# Substitutions at the interface between a nanobody and FliT

The starting design was a 112-residue nanobody modelled against a mostly helical surface of the flagellar protein FliT from Thiomicrospira. All structures and binding outcomes described here came from computation, not experiment.

Target sequence: MSAVGYTSYQGDLMLLTLSAQMLNAAKHADWDQLSLLEKQFAQAVKAHFEQPGLVDDQKQGLATQLLAQQDQVQALVKKAQRDVQALMNVEERTNKAMHSYLNVENARTR

Starting design: EVQLVESGGGLVQAGGSLRLSCVASGITFSNSQMAWYRQPPGNERDWVATIYYGSTLYADSVKGRFTVSRDNAKNTLYLQMNSLEPEDTATYYCWDGLRIIWGQGTLVTVSS

Folding the sequences together gives this model.
């Protein structure tokens, strides 16, 4: 069998599996696992898409699915970042209220 | 609206076999990624097997015992589970990687 015209989806499947694992990690807020998987995914994507002989239609189909999954990963990460920022804003407002109370209390007593 | 419905779960003795089915409604299956996951009681959802076109990949714990396949004409994904062990006890979920949707799950209990 010549290399020309042979199509294998095993490499594509490996990338899609890593991408799905990243999505699962993000959904469970397992950021340590997501970070490890991202490193593996980035290396695998580069290696796979640099292969000669990968046909354009195969690349397009794979990229479409990977991007759909990775867009969801990114959305989950951004939501987590917003949630942390909102918590930090609440803590800052609480700290300012606490300092204002302590300053007023000190002025009132003695 | 796209829905995935798993079936075929139940109680089986260790060493036995089960065939799970996942039927899609509202769409026609393609060669896109689909997968089986499982969630053991009190644990996180773990990957089991994936299919993309004709290529398959399995978690080490099920390799050689489980087989994933699909029939696009029937809009059905299958998981053939052989040589079942008590550790295979879990709720099994079908996942569509293109539309990023889950089925409701089907419970598999393997007794010793």
């Amino acid at each position: 069998m010549s290399a020309v015209g042979y199509t294998s989806y095993q490499g594509d499947l490996m990338l899609l599996t890593l991408s799905a694992q990243m999505l699962n990690a993000a959904k469970h807020a397992d950021w340590d696992q997501l970070s490890l998987l991202e490193k593996q995914f980035a290396q695998a994507v580069k290696a796979h898409f640099e292969q000669p002989g990968l046909v354009d239609d195969q690349k397009q189909g794979l990229a479409t699915q990977l991007l759909a999954q990775q867009d969801q990963v990114q959305a989950l990460v951004k939501k987590a970042q917003r949630d942390v920022q909102a918590l930090m804003n609440v803590e800052e407002r609480t700290n300012k209220a606490m300092h204002s109370y302590l300053n007023v209390e000190n002025a009132r007593t003695r | 609206e796209v829905q995935l419905v798993e079936s075929g779960g139940g109680l089986v003795q260790a060493g036995g076999s089960l065939r799970l089915s996942c039927v899609a409604s509202g769409i026609t299956f393609s060669n896109s990624q689909m997968a089986w996951y499982r969630q053991p009681p009190g644990n996180e959802r773990d990957w089991v097997a994936t299919i993309y076109y004709g290529s398959t990949l399995y978690a080490d714990s099920v390799k050689g015992r489980f087989t994933v396949s699909r029939d696009n004409a029937k809009n059905t994904l299958y998981l053939q589970m052989n040589s079942l062990e008590p550790e295979d006890t879990a709720t099994y979920y079908c996942w569509d990687g293109l539309r990023i949707i889950w089925g409701q799950g089907t419970l598999v209990t393997v007794s010793s």

Numbering is sequential along each chain rather than by an antibody scheme, and residues belong to the binder unless assigned to the target, FliT. In CDR2, T50, Y52, Y53, S55 and L57 covered a patch running from target Y9 to T17. Q33 of CDR1 touched target L16 and hydrogen-bonded to target Q65 and Q69. In CDR3, W95, G97, L98 and I100 met target A20, Q65, A68, Q69 and Q72.

Each candidate was made from and compared with the baseline, the best design so far. Substitutions were carried forward only where stated.

## 1. T50K and Y53S

T50 rested on target L13 and Y53 on target Y9. With lysine and serine in their places, predicted affinity was far lower, and no reliable pose emerged. A charge beside leucine, the missing ring, or both may have been responsible.

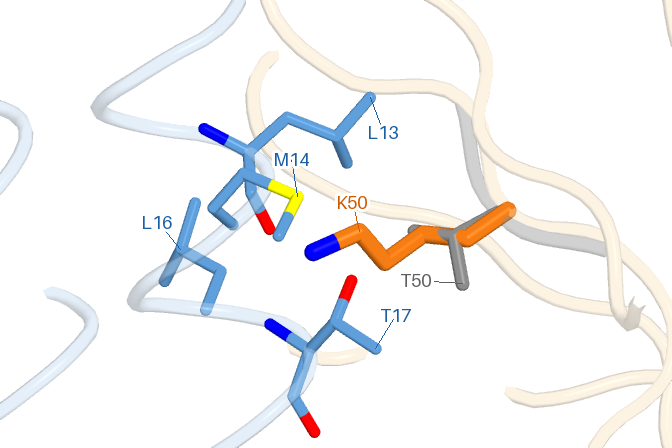
T50K overlaid on the earlier pose, with the old side chain gray, the new one orange and target L13, M14, L16 and T17 blue. Each close-up shows one of several predicted models, with close polar atoms joined by dashes; the description keeps to bonds found in a majority of the models.

## 2. Y53P

Proline alone replaced the tyrosine lying against target Y9. Predicted binding was greatly reduced, and the nanobody could not be placed with confidence. Proline removes the aromatic surface and restricts the backbone, which may have distorted CDR2.

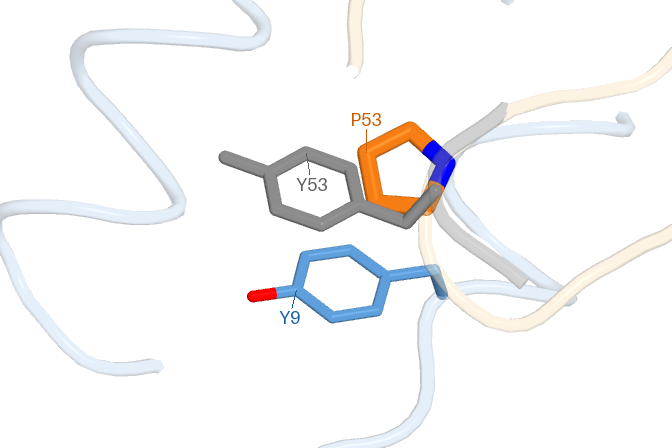
Y53P overlaid on the earlier pose beside target Y9.

## 3. I100K

I100, which contacted target A68, Q69 and Q72, became lysine. The candidate was predicted to bind far worse and had no dependable pose. Repulsion from the nearby target K27 is a plausible cause.

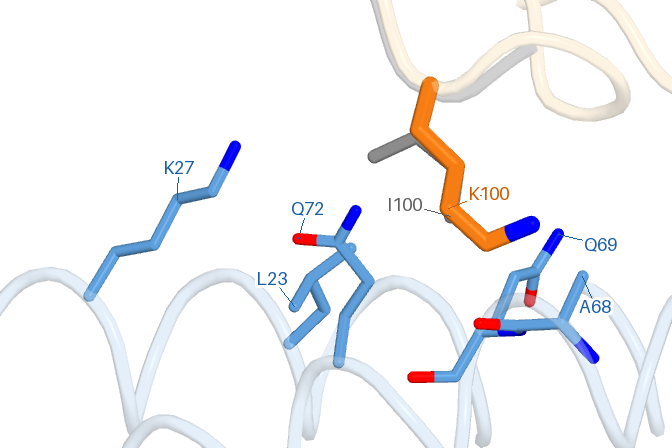
I100K overlaid on the earlier pose near target K27, A68, Q69 and Q72.

## 4. Y52L

Leucine replaced Y52, whose ring spanned target Y9, D12, L13 and L16. This design was far inferior by the score, and its placement was uncertain. The smaller side chain probably could not bridge the same patch.

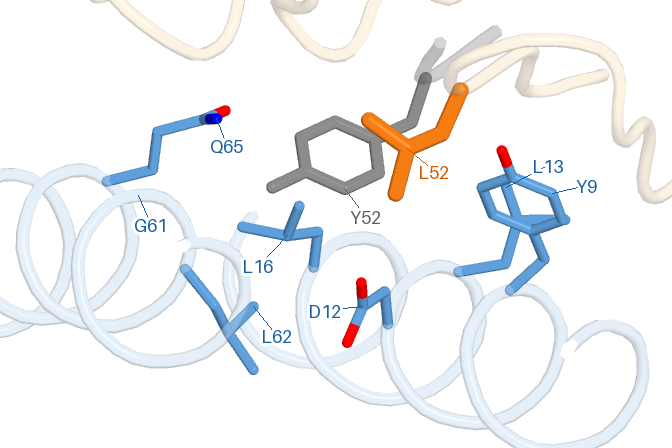
Y52L with target Y9, D12, L13 and L16.

## 5. W95H

In CDR3, the tryptophan resting on target A20 was exchanged for histidine. Predicted affinity was lower. H95 only grazed that alanine, although framework residues Y37 and R45 reached target N24, and W47 reached target Q21. Covering so small a residue may require a large ring.

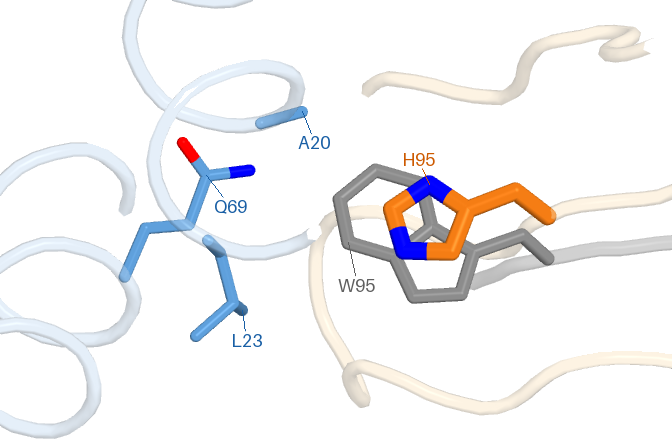
W95H with target A20, L23 and Q69.

## 6. Y53L

Y53, the partner of target Y9, was changed to leucine. The result was expected to be a weaker binder. L53 kept the contact and the N31 backbone gained a hydrogen bond to target Q65, but Y52 lost its hold on target Y9. Tyrosine at 53 may therefore help position its neighbour.

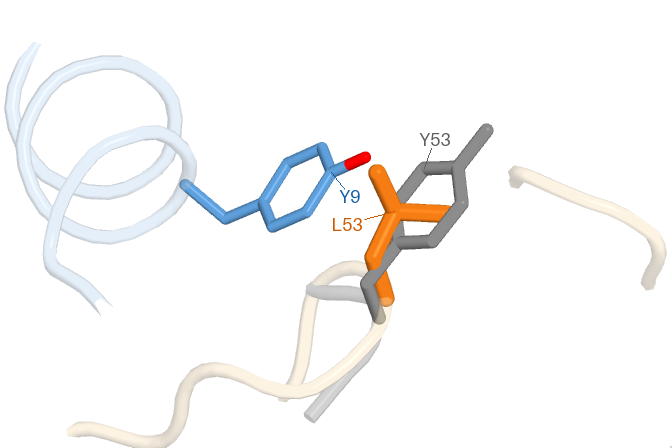
Y53L beside target Y9.

## 7. T50S and Y52Q

Serine replaced T50, on target L13, and glutamine replaced Y52, on target Y9, D12, L13 and L16. Predicted binding was sharply reduced. S50 kept its contact and hydrogen-bonded to target T17, but Q52 hardly reached the patch. The pose shifted, separating Q33 from target Q69 and L98 from target Q65. Loss of the ring would fit candidate 4, though neither substitution was isolated.

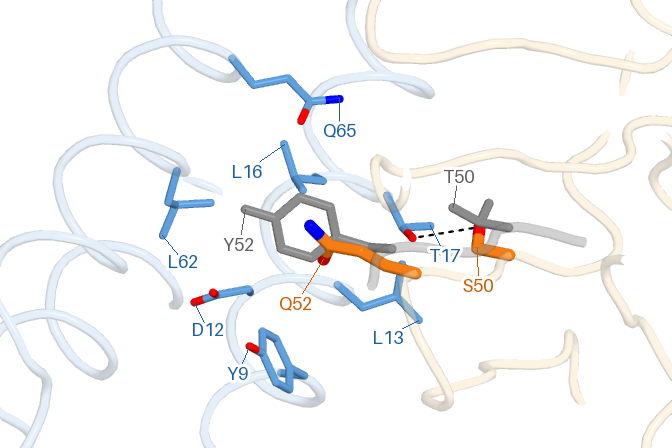
Y52Q and T50S with target Y9, D12, L13, L16 and T17.

## 8. L57H and I100F

L57, lying across target L13, M14 and T17, became histidine, while I100, on target A68, Q69 and Q72, became phenylalanine. The candidate was inferior by the score. Both positions kept their partners, F100 added target L23 and S55 added target L13, but G97 lost its backbone hydrogen bond to target Q69. The bulkier ring may have displaced CDR3, or histidine may have suited its largely nonpolar site poorly.

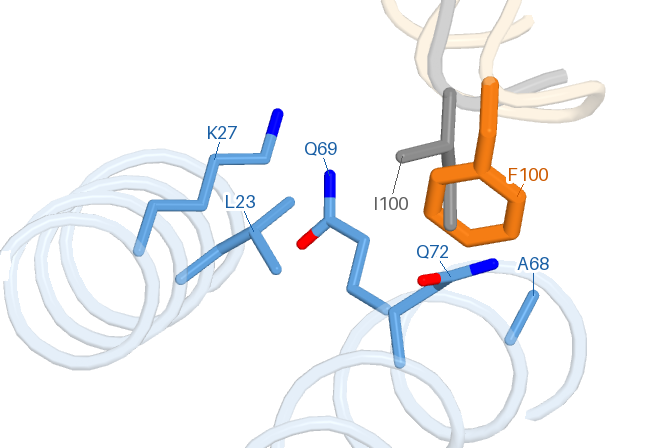
I100F with target L23, A68, Q69 and Q72.

## 9. S32Y and Y53F

S32 in CDR1, which brushed target Q65, was enlarged to tyrosine, and Y53, on target Y9, lost its hydroxyl. Predicted affinity was much lower, with no convincing pose. Crowding at 32 and the missing hydroxyl were both possible causes.

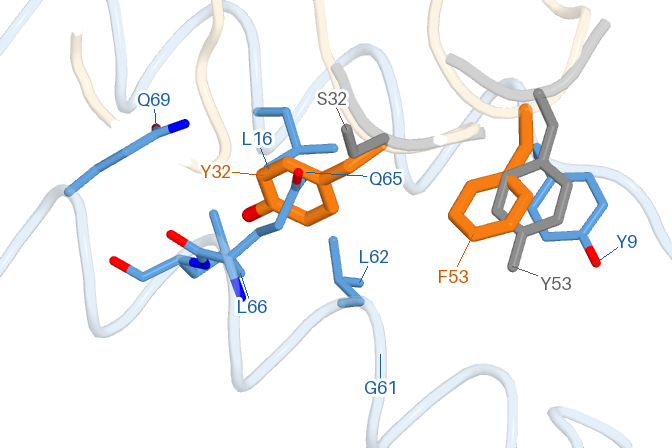
Y53F and S32Y overlaid on the earlier pose near target Y9, L62 and Q65.

## 10. Y52L and L57P

Leucine replaced Y52, on target Y9, D12, L13 and L16, and proline replaced L57, on target L13, M14 and T17. A far weaker binder was expected, and no pose could be trusted. Y52L alone had done the same, so the effect of proline remained unknown.

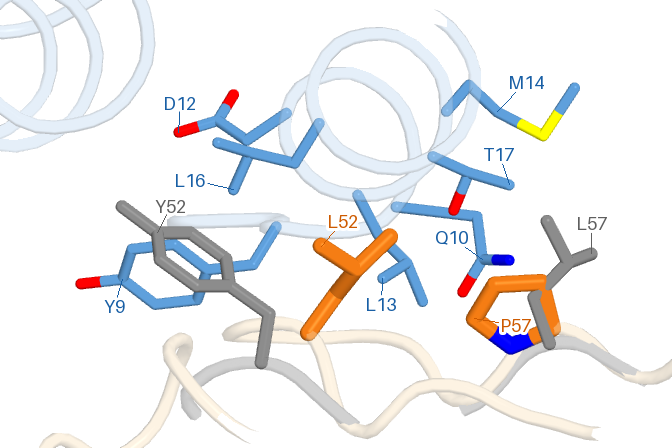
Y52L and L57P overlaid on the earlier pose near target Y9, L13, M14 and L16.

## 11. Y53W

The tyrosine against target Y9 was enlarged to tryptophan. This candidate was predicted to bind much worse. W53 lay on target D57 and Q58 instead, suggesting that the larger ring did not fit the original site.

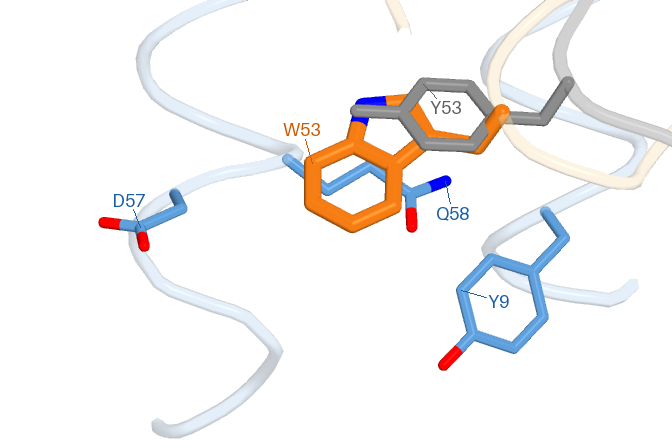
Y53W with target Y9, D57 and Q58.

## 12. Y53I

Isoleucine was substituted for the same tyrosine on target Y9. Predicted binding was reduced. In a shifted pose, I53 met target T64 and Q65, Y52 left target Y9 and D12 for target L62 and Q65, and W47 reached target L13. Q33 lost its hydrogen bond to target Q69. As in candidate 6, Y53 appeared to help hold CDR2 in register.

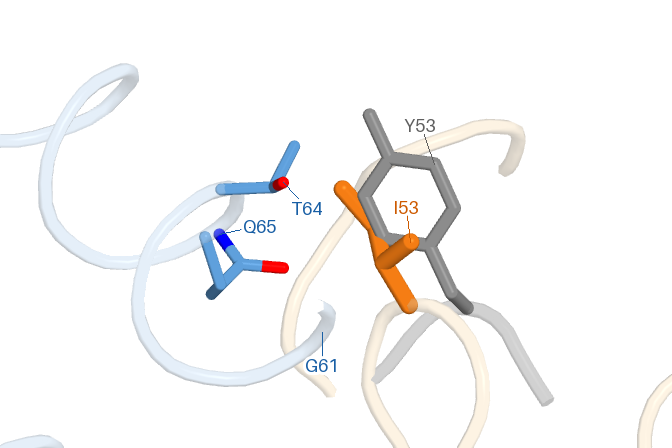
Y53I with target G61, T64 and Q65, the old binder overlaid on the new pose.

## 13. S32H and S55I

Histidine replaced S32, in marginal contact with target Q65, and isoleucine replaced S55, against target Y9 and Q10. By the score the design was far inferior, and its position was unresolved. Either larger side chain could have crowded the interface.

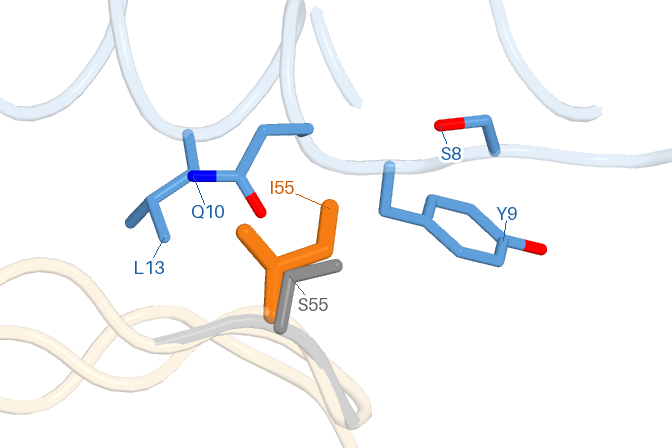
S55I overlaid on the earlier pose near target S8, Y9, Q10 and L13.

## 14. G54D and I100D

Aspartate replaced both G54, a CDR2 residue without a steady target contact, and I100, on target A68, Q69 and Q72. Predicted affinity was higher, and both substitutions entered the baseline. D100 formed a salt bridge with target K27 and still touched target Q72, whereas D54 only skimmed target Y9. Charge pairing is a likely explanation, consistent with the opposite result for I100K, but the two substitutions were not tested apart.

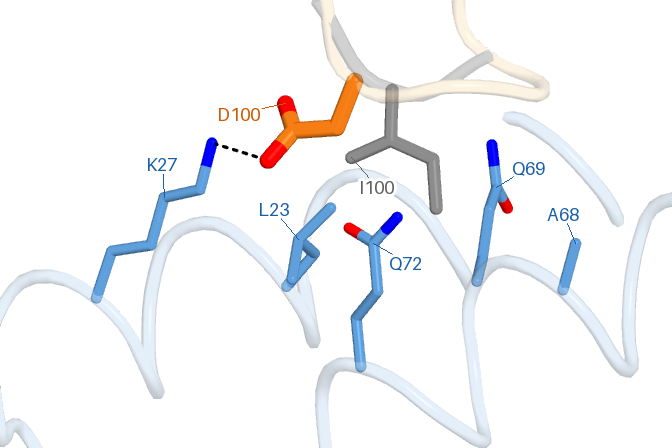
I100D with target L23, K27 and Q72.

## 15. S55R

In the new baseline, S55 lay against target Y9 and Q10 and hydrogen-bonded to the latter's backbone. With arginine there, predicted binding was greatly reduced. R55 contacted target Y9 and L13 and bonded to the backbone of the former, from which Y52 and Y53 both withdrew. Y52 also left target D12. W47 and T50 gained target T17, but E44 approached the like-charged target D30. The long side chain probably displaced the tyrosines.

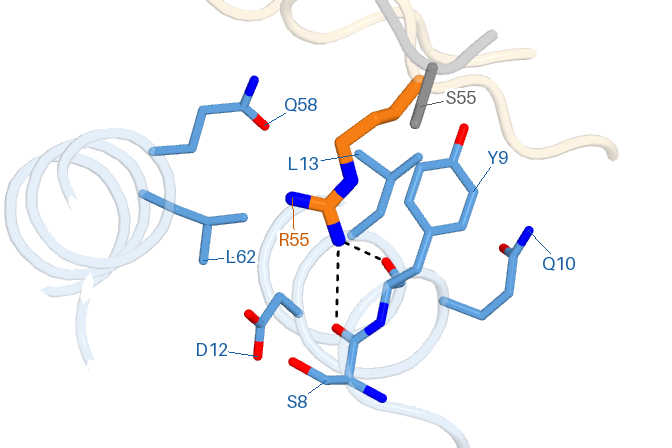
S55R with target Y9, Q10, D12 and L13.

## 16. Y52R and G97L

Y52, which covered its usual patch and now hydrogen-bonded to the backbone of target L62, became arginine. G97, whose backbone bonded to target Q69, became leucine. The candidate was expected to be a much weaker binder and lacked a credible pose. A charge on the nonpolar patch or added bulk in CDR3 could account for this.

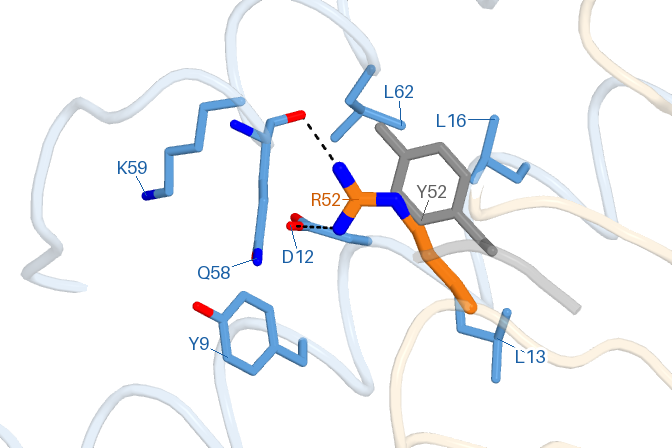
Y52R with target Y9, D12, L13, L16 and L62.

## 17. Y53E and R99T

Glutamate replaced Y53, on target Y9, and threonine replaced R99, a CDR3 residue that scarcely met target Q72. Predicted affinity was far lower, and no reliable complex was obtained. Losing Y53 was the likelier cause, given the single substitutions there, although R99T may have contributed.

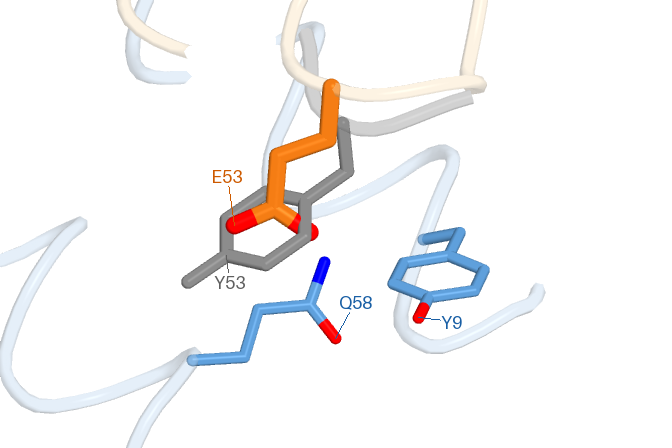
Y53E with target Y9 and Q58.

## 18. M34L and L57S

M34 in CDR1, with no consistent target contact, became leucine, and L57, then on target L13 and M14, became serine. Predicted binding was essentially unchanged, and the baseline was retained. L34 stayed out of the interface, S57 kept only target L13, and S55 gained a hydrogen bond to target Q10, perhaps offsetting the lost packing.

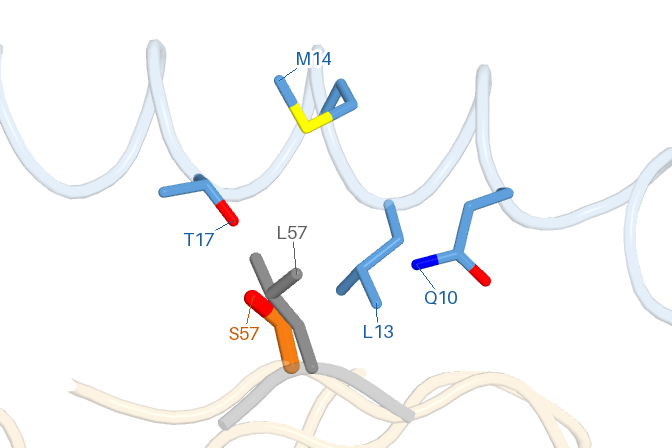
L57S with target Q10, L13, M14 and T17.

## 19. S32V

Valine replaced S32, which lightly touched target Q65. Predicted binding was improved, and the substitution was kept. V32 remained just as peripheral, but the neighbouring N31 gained a backbone hydrogen bond to target Q65. The branched side chain may have steadied CDR1, since its own target contact did not explain the gain.

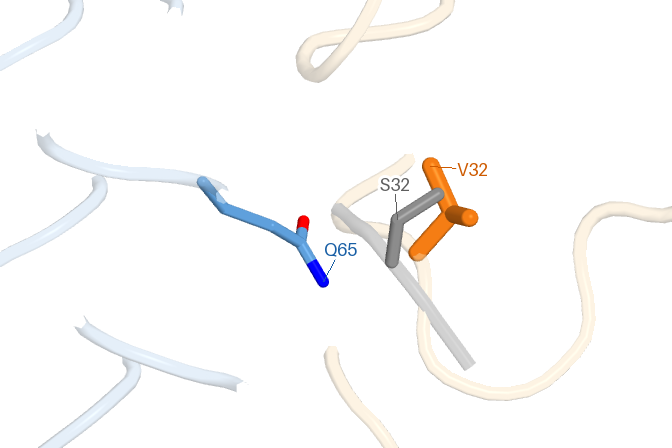
S32V beside target Q65.

## The final design and what the predictions favored

The best design was candidate 19, carrying S32V, G54D and I100D. It was far superior to the start by the score, and its interface was modelled with confidence.

Final design: EVQLVESGGGLVQAGGSLRLSCVASGITFSNVQMAWYRQPPGNERDWVATIYYDSTLYADSVKGRFTVSRDNAKNTLYLQMNSLEPEDTATYYCWDGLRDIWGQGTLVTVSS

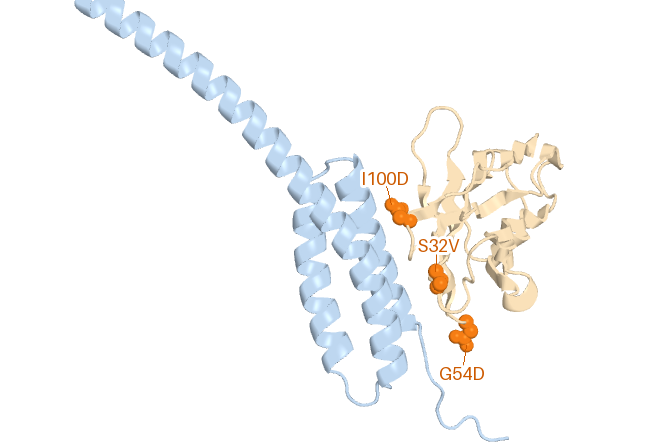
The final complex, with the target pale blue, the binder pale orange and side chains that differ from the start as orange spheres.

The predictions favored tyrosine at both 52 and 53, the first spanning target Y9, D12, L13 and L16 and the second resting on target Y9. Every candidate that replaced either was predicted to bind worse. Around them, the best design kept a compact threonine at 50 and a small serine at 55, while 57 tolerated serine in place of leucine, at least alongside M34L.

Elsewhere, the predictions favored tryptophan at 95 over target A20, and hydrogen bonds from N31, Q33 and G97 to target Q65 and Q69, with L98 packed alongside. Valine suited position 32, and aspartate at 100, introduced together with D54, complemented target K27. They argued against lysine at 100, arginine at 55 and substitutions that pulled the tyrosines off target Y9. Large rings at 32 and bulk at 97 also appeared unfavorable, although that evidence came only from paired substitutions.